Substitutions in an antibody Fv modelled against a DUF5678 domain-containing protein

The target was a DUF5678 domain-containing protein, or possibly one domain of it, from unclassified Candidatus Altiarchaeales. The binder was an antibody Fv with a heavy chain (HC) and a light chain (LC), each numbered sequentially. Every structure and binding outcome here is a prediction, with no measured affinity behind it.

Target sequence: MTEEFLYFKRHLSELEKRYGGEVIAISDKKVIAHGKDMNKVYEDARTIVGNKHIFVTEIPKEKELLIL

Starting design: VH: QVQLQESGPGLVKPSETLSLTCTVSGGSISIGLYWWTWIRQSPGKGLEWIGHINYLGNINYNPSLKSRLTISIDTSKTQFSLKLSSVTAADTAIYYCVRSDYRGISDIWGQGTMVTVSS VL: DIQMTQSPSSLSASVGDRVTITCQASQDIESFLNWYQQKPGKAPKLLIYDATNLQTGVPSRFSGSGSGTDFTFTISSLQPEDIATYFCQHRYTLLPAFGGGTKVEIK

Modelled complex:
Amino acid sequence: MTEEFLYFKRHLSELEKRYGGEVIAISDKKVIAHGKDMNKVYEDARTIVGNKHIFVTEIPKEKELLIL
Amino acid sequence: QVQLQESGPGLVKPSETLSLTCTVSGGSISIGLYWWTWIRQSPGKGLEWIGHINYLGNINYNPSLKSRLTISIDTSKTQFSLKLSSVTAADTAIYYCVRSDYRGISDIWGQGTMVTVSS
Amino acid sequence: DIQMTQSPSSLSASVGDRVTITCQASQDIESFLNWYQQKPGKAPKLLIYDATNLQTGVPSRFSGSGSGTDFTFTISSLQPEDIATYFCQHRYTLLPAFGGGTKVEIK
Repeated sequence: MTEEFLYFKRHLSELEKRYGGEVIAISDKKVIAHGKDMNKVYEDARTIVGNKHIFVTEIPKEKELLIL
Repeated sequence: QVQLQESGPGLVKPSETLSLTCTVSGGSISIGLYWWTWIRQSPGKGLEWIGHINYLGNINYNPSLKSRLTISIDTSKTQFSLKLSSVTAADTAIYYCVRSDYRGISDIWGQGTMVTVSS
Repeated sequence: DIQMTQSPSSLSASVGDRVTITCQASQDIESFLNWYQQKPGKAPKLLIYDATNLQTGVPSRFSGSGSGTDFTFTISSLQPEDIATYFCQHRYTLLPAFGGGTKVEIK
């Protein structure tokens, strides 16, 4: 649980650049699935890792980051 | 502007279930950028994070409360909710609903609602 | 669990004074620390995120510094409207914790 969130925070700039405007799923200290549809990304990630904890979030586009 | 408003009974008897709802207005709750969060504040414990939920229903709970906690989200009503079972006087607090962004930063808070646990 | 020790618990200062508040984390939390202002009867308001970043609309007299375990919040010139309790909060884990608060008063 905490490890996925730490991975996310530590790599936030890279993830924002690479996956802006997409949803990502993190498990085992890596991005294991990504795409535009959050349900699809979650299903793909669950298929890959089974019962392991998955951290899923949207990543805003660069313009949206300025609003936040 | 996005606004959050807590609602629910201000008085709950010991051993019963505290039930609160947060209504989100001025924006959508069905955005994966946000975690919909509950935080409470009491004179004895100060500010205490309770738990949060995203619009897919992913949840994290404070481990000290987890056995008594349920957080849920209703995207059609633009609401998320808190249930805390088996309450005692230690659960008396001001309860805030809070929007936390994808980074974990809590930028929008409701005004808070006082819940007193008393006979 | 990560504990946040905030000091002082209260202080009194004159208008125009420089005010400094500290937080110490029980372990290295990098720069994942926020500062909040809470005026009486109101919800907390985010002032500073990730140790040093000023939230939009927050006056420039507020600042934050530090990393690792030791963090400082500063009001460069205290104003009457700054009477409040100030809290630090780590966001290093999915169980964020708050400091005990510092009540700031005008003497």

The starting design lay across a helical stretch of the target and a strand. On the helical side, LC T93 and L94 covered target M1, T2 and F5, LC Y92 rested on target L6, and LC F32 on target K9. The backbones of LC R91 and Y92 hydrogen-bonded to K9, while LC E30 formed a salt bridge with target R10. HC Y102 reached among target F8, L12, P60, L65 and L68 and hydrogen-bonded to target E16. Along the strand, HC G32 made backbone hydrogen bonds to target E58, and HC L33 lay against target E58, I59 and P60. HC Y55 and L56 covered target M38, and HC Y34 met target L68.

Each mutant was compared with its parent, the best design up to that point.

Mutant 1. HC Y102V left computed binding about level, and the parent stayed. Of the tyrosine's broad contacts in CDR-H3, valine retained only target F8, and it could not hydrogen-bond to target E16. The pose shifted: HC L33 left target P60 for M38 and T57, HC R103 reached target F8, and HC G32 lost one bond to target E58. The new contacts may have offset the losses.

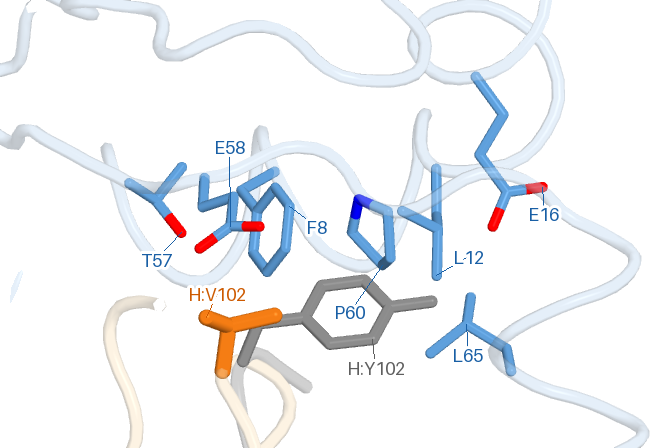
HC Y102V near target F8, L12, E16 and P60, with the old side chain gray, the new one orange and target residues blue. Dashes in these pictures mark polar contacts in a single prediction; the text follows the consensus of the predictions, so the two can differ.

Mutant 2. HC I31S was superior by the score and became the parent. This CDR-H1 position only grazed target E58, whether it held isoleucine or serine, so the contacts did not explain the gain. A small polar residue may simply suit a spot where a hydrophobic one has little to bury itself against.

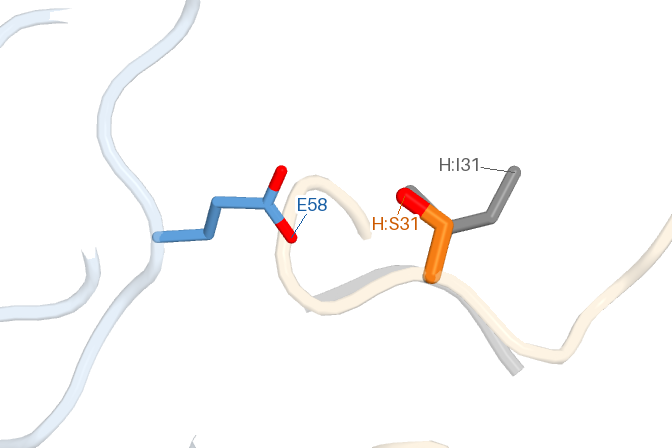
HC I31S beside target E58.

Mutant 3. LC Y92F made no appreciable difference to the score and was not kept. In this parent, the CDR-L3 tyrosine lay on target L6 and hydrogen-bonded to target K9 through its backbone. Phenylalanine did both, suggesting that the hydroxyl was dispensable.

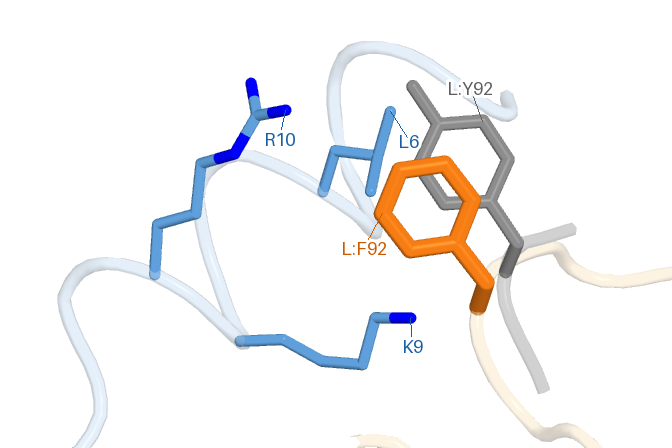
LC Y92F with target L6, K9 and R10.

Mutant 4. With HC L33I + LC E30D, the modelled interaction got weaker. The β-branched isoleucine kept target E58 and P60 but lost I59. In CDR-L1, the shorter aspartate preserved the salt bridge to target R10, and LC F32 gained contact with that arginine. The lost packing was a possible cause, but the two substitutions could not be judged separately.

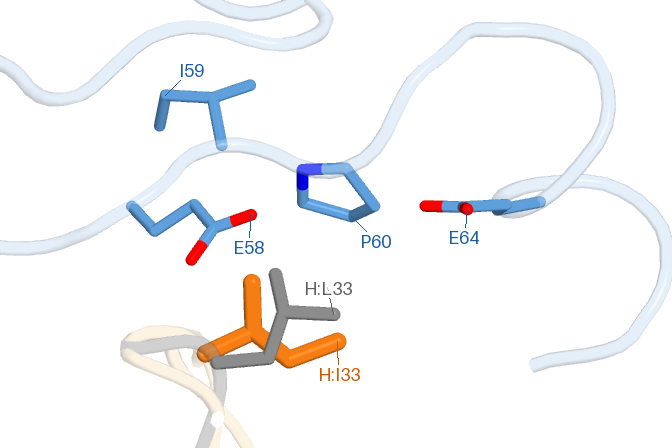
HC L33I with target E58, I59 and P60.

Mutant 5. HC Y102S + LC F32L sent computed binding sharply down. In the parent, the tyrosine touched target F8 and P60 and bonded to E16, while the phenylalanine lay against target K9. The mutant could not be placed reliably, so its contacts were unknown. Aromatic rings had been removed at two separate sites, and either loss might have been responsible.

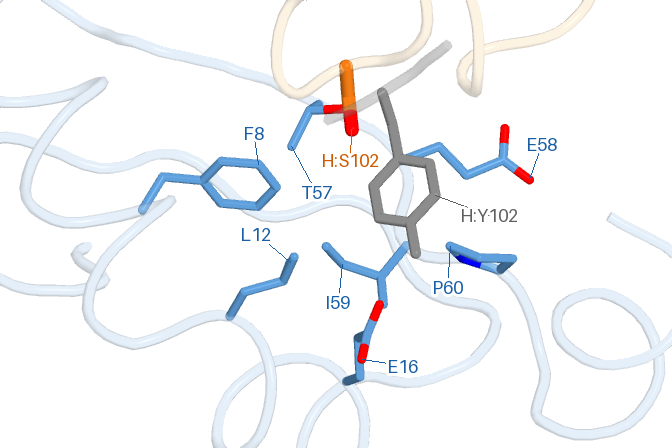
HC Y102S, laid onto the parent's pose, near target F8, E16 and P60.

Mutant 6. LC F32L alone was far inferior by the score, again without a trustworthy pose. This substitution was therefore enough for a large drop, leaving the serine's part in the previous mutant unresolved. A flat ring can support a lysine's long carbon chain and attract its charged tip, and leucine probably could not serve target K9 in the same way.

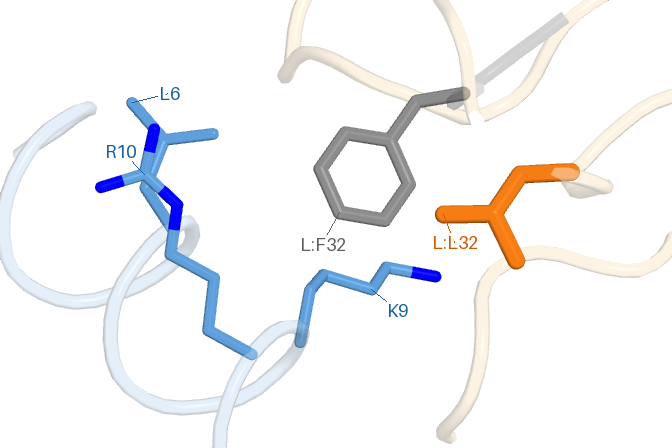
LC F32L with target L6, K9 and R10.

Mutant 7. LC E30I made the modelled interaction much weaker, and no dependable pose emerged. The glutamate had paired with target R10, which an uncharged isoleucine cannot do. Since the neighbouring target K9 was also positive, an acid at this CDR-L1 position plausibly helped balance the local charge.

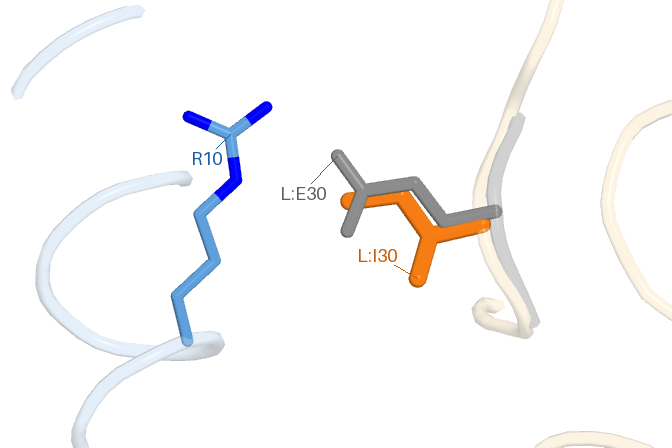
LC E30I, laid onto the parent's pose, beside target R10.

Mutant 8. Computed binding went down with HC Y102L. Leucine held on to target F8 but gave up P60 and the hydrogen bond to E16. The pose moved, and HC L33 lost target E58. Valine had shed tyrosine's contacts too without a penalty, but in a different parent and with new contacts elsewhere. Leucine brought no such compensation, which may explain the difference.

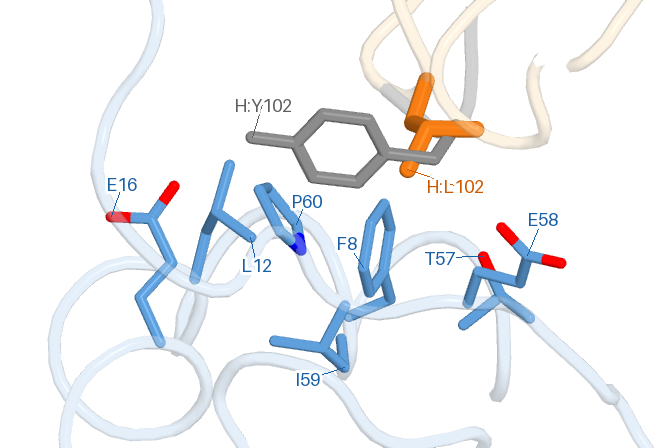
HC Y102L with target F8, E16 and P60.

Mutant 9. HC G32D scored far below the parent and had no reliable pose. Glycine had brought the CDR-H1 backbone close enough to hydrogen-bond with the target strand at E58. Aspartate added bulk, restricted the backbone and put a negative charge near that glutamate, any of which could have disrupted the pairing.

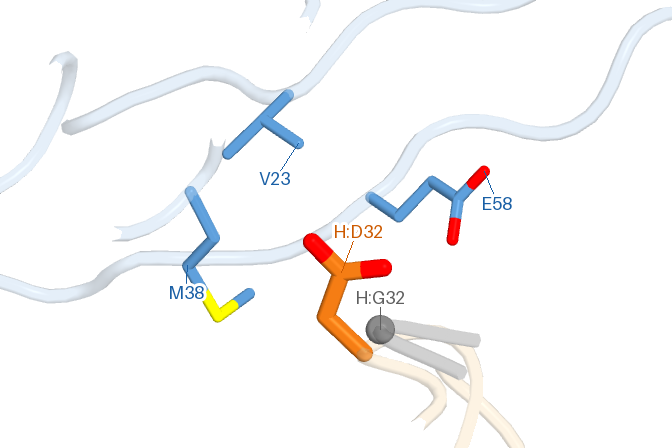
HC G32D with target V23, M38 and E58.

Mutant 10. LC Y92E + L94I was inferior by the score. The parent's tyrosine covered target L6, and its leucine covered target M1 and F5; the mutant's placement was too uncertain to read. A charged glutamate would be a poor partner for L6, and isoleucine branches differently from leucine, but neither change was isolated.

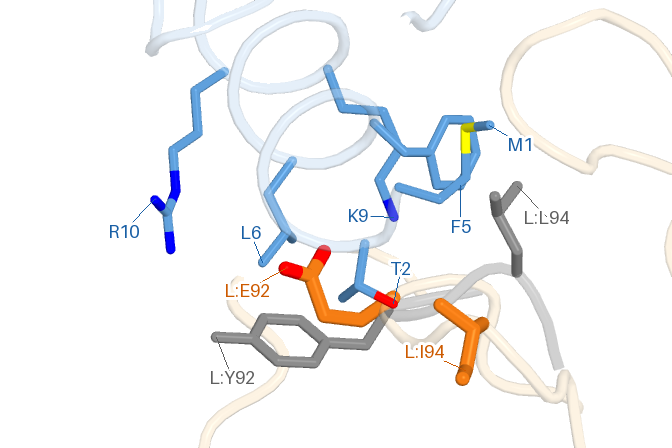
LC Y92E and L94I, laid onto the parent's pose, near target M1, F5, L6 and K9.

Mutant 11. For HC Y34M + LC Y92Q, computed binding fell steeply. The HC tyrosine had lain on target L68 and the LC tyrosine on target L6. Both rings gave way to flexible chains that may have packed less well. With two substitutions and no credible pose, the loss could not be assigned to either.

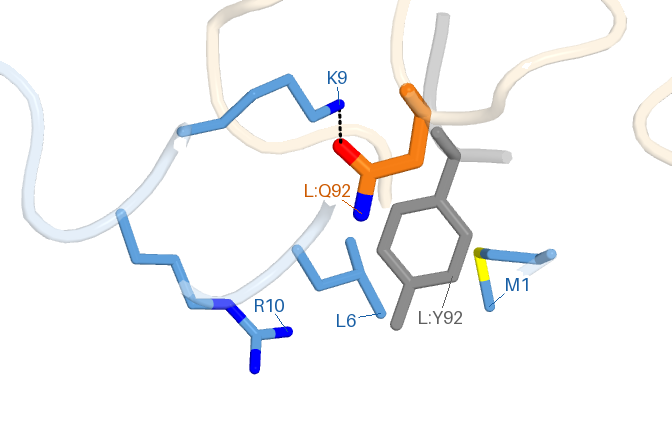
LC Y92Q with target M1, L6, K9 and R10.

Mutant 12. The modelled interaction weakened with LC Y92T. Threonine only brushed target F5 and L6, and the backbone hydrogen bonds from LC positions 91 and 92 to target K9 both disappeared. A new contact between HC W35 and target F55 did not make up for this. Given that phenylalanine had been tolerated, a ring resting on L6 probably helped hold CDR-L3 in place.

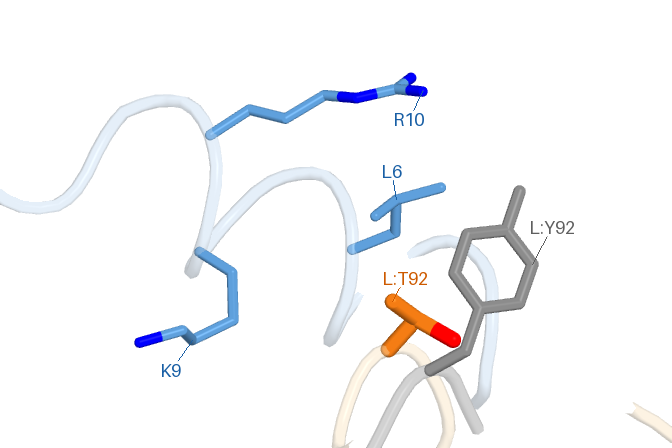
LC Y92T with target L6, K9 and R10.

Mutant 13. LC L94F raised computed binding and was carried forward alongside HC I31S. Phenylalanine kept leucine's contacts with target M1 and F5 and also reached F55 on the strand. LC R91 gained packing against target K9 as well. The larger ring appeared to fill out a hydrophobic patch that leucine had only partly covered.

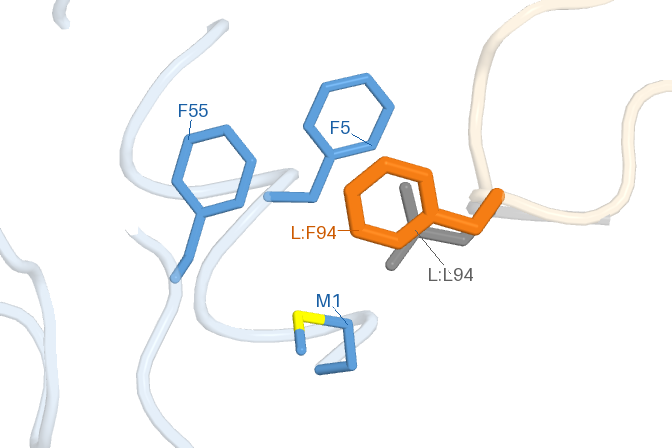
LC L94F with target M1, F5 and F55.

Mutant 14. HC L33M + LC Y92W proved inferior to the new parent by the score. Methionine kept target E58 and P60 but lost I59. Tryptophan retained target L6 and the backbone bond to K9, but lacked the hydrogen bond to R10 that tyrosine made in this parent. HC G32 gained a backbone bond to target T57, and HC Y102 gained contact with target L65. These mixed changes pointed to no single cause.

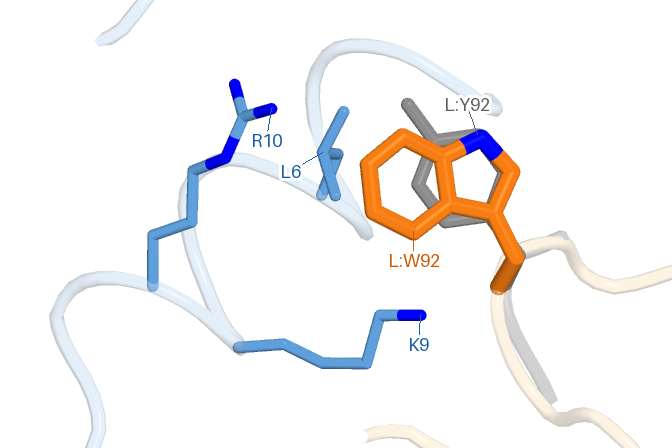
LC Y92W with target L6, K9 and R10.

Mutant 15. With LC R91S + Y92F, the modelled interaction got stronger, and this mutant became the parent. The arginine had packed against target K9, bringing two positive charges together. Serine removed that pairing and kept the backbone hydrogen bond. Phenylalanine lay on target L6 and R10, giving up tyrosine's hydrogen bonds to K9 and R10. New backbone bonds ran from HC R103 to target K9 and from HC G32 to target T57. Y92F had been neutral in an earlier parent, so relief of charge repulsion was a plausible explanation, although R91S was never tried alone.

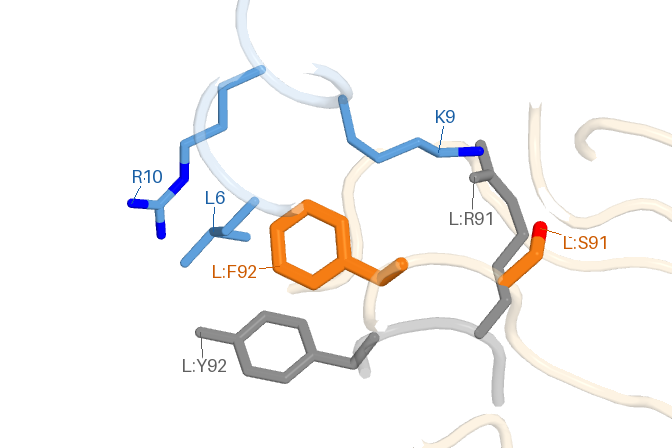
LC R91S and Y92F with target L6, K9 and R10.

Mutant 16. LC F94P lowered computed binding. Proline still touched target M1 and F5 but fell short of F55, and HC G32 lost its bond to target T57. This mirrored the move from leucine to phenylalanine and supported the idea that reaching F55 mattered, though proline may also have constrained the loop.

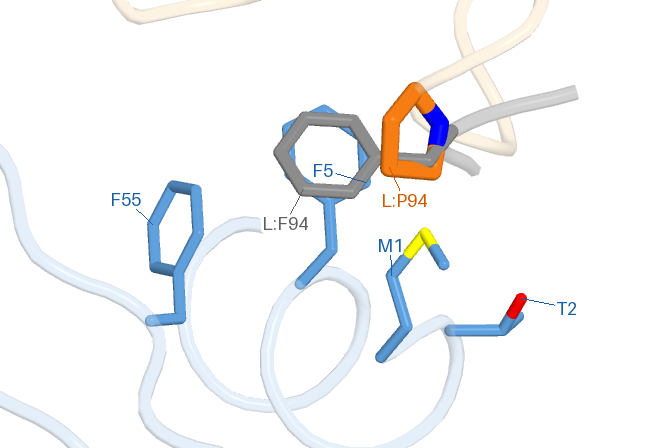
LC F94P with target M1, F5 and F55.

Mutant 17. HC Y102P was inferior by the score. The parent's tyrosine lay against target F8, E16 and P60 and hydrogen-bonded to E16, whereas proline touched only F8 and L65. Like valine and leucine, it lacked tyrosine's reach and hydroxyl, and the contact with L65 was apparently too little compensation.

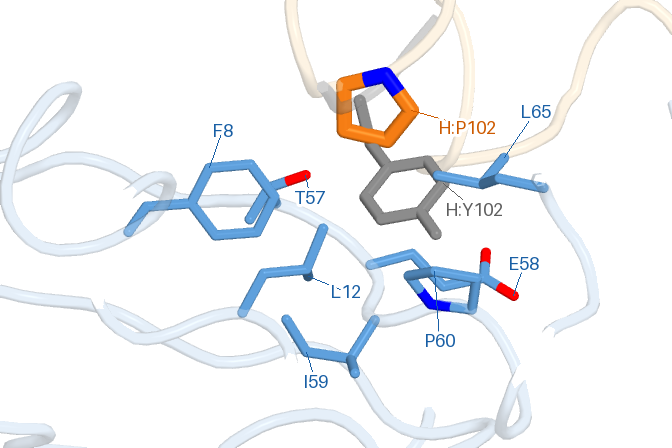
HC Y102P with target F8, P60 and L65.

Mutant 18. HC L33I + LC F94P gave a weaker modelled interaction, and the parent stayed. Isoleucine touched target E58 and P60, just as leucine did in this parent. Proline kept only target F5, losing M1 and F55, while HC Y102 picked up target L65. F94P had already been unfavorable alone, so it could account for the decline without any effect from L33I.

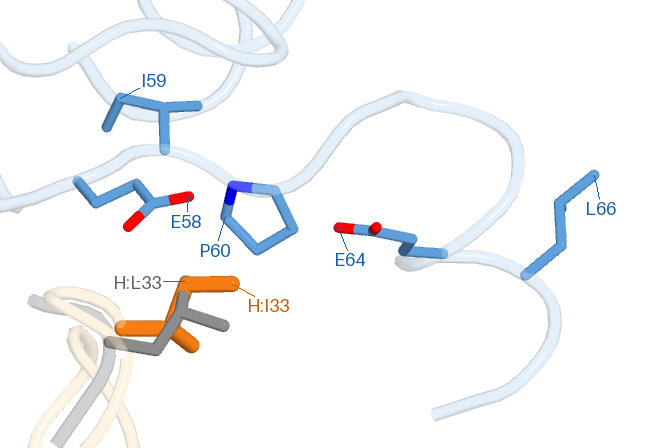
HC L33I with target E58, I59 and P60.

The best design overall was mutant 15, carrying HC I31S and LC R91S + Y92F + L94F. It was far superior to the starting design by the score, and its predicted interface was moderately confident.

Final design: VH: QVQLQESGPGLVKPSETLSLTCTVSGGSISSGLYWWTWIRQSPGKGLEWIGHINYLGNINYNPSLKSRLTISIDTSKTQFSLKLSSVTAADTAIYYCVRSDYRGISDIWGQGTMVTVSS VL: DIQMTQSPSSLSASVGDRVTITCQASQDIESFLNWYQQKPGKAPKLLIYDATNLQTGVPSRFSGSGSGTDFTFTISSLQPEDIATYFCQHSFTFLPAFGGGTKVEIK

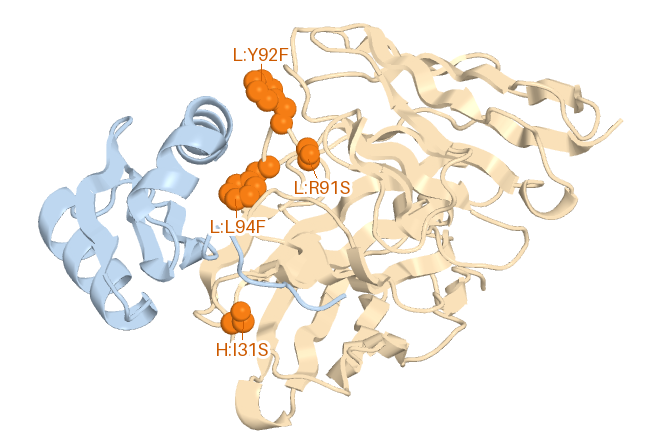
The whole final complex, with the target pale blue, the binder pale orange and the side chains that differ from the start as orange spheres.

Against this target, the predictions favored aromatic rings along the helical face: phenylalanine at LC 94 to span target M1, F5 and F55, phenylalanine or tyrosine at LC 92 over target L6, and phenylalanine at LC 32 against target K9. Near the positive K9 and R10 pair, they favored backbone hydrogen bonds and a small neutral residue at LC 91, the latter supported only by a double substitution. Glutamate was preferred to isoleucine at LC 30, although its salt bridge was not among the final contacts.

In the HC, the predictions favored serine over isoleucine at 31, and glycine at 32 for backbone bonding to target T57 and E58. HC L33 remained against target E58 and P60, though its replacements were tried only in pairs. Tyrosine at HC 102 linked target F8, E16 and P60, and only valine matched it, in a shifted pose. HC Y55 and L56 covered target M38 but were never varied.

The changes to avoid, by these predictions, were aspartate at HC 32, leucine or proline at HC 102, a hydrophobic replacement for the acid at LC 30, and trading the rings at LC 32, 92 or 94 for smaller side chains.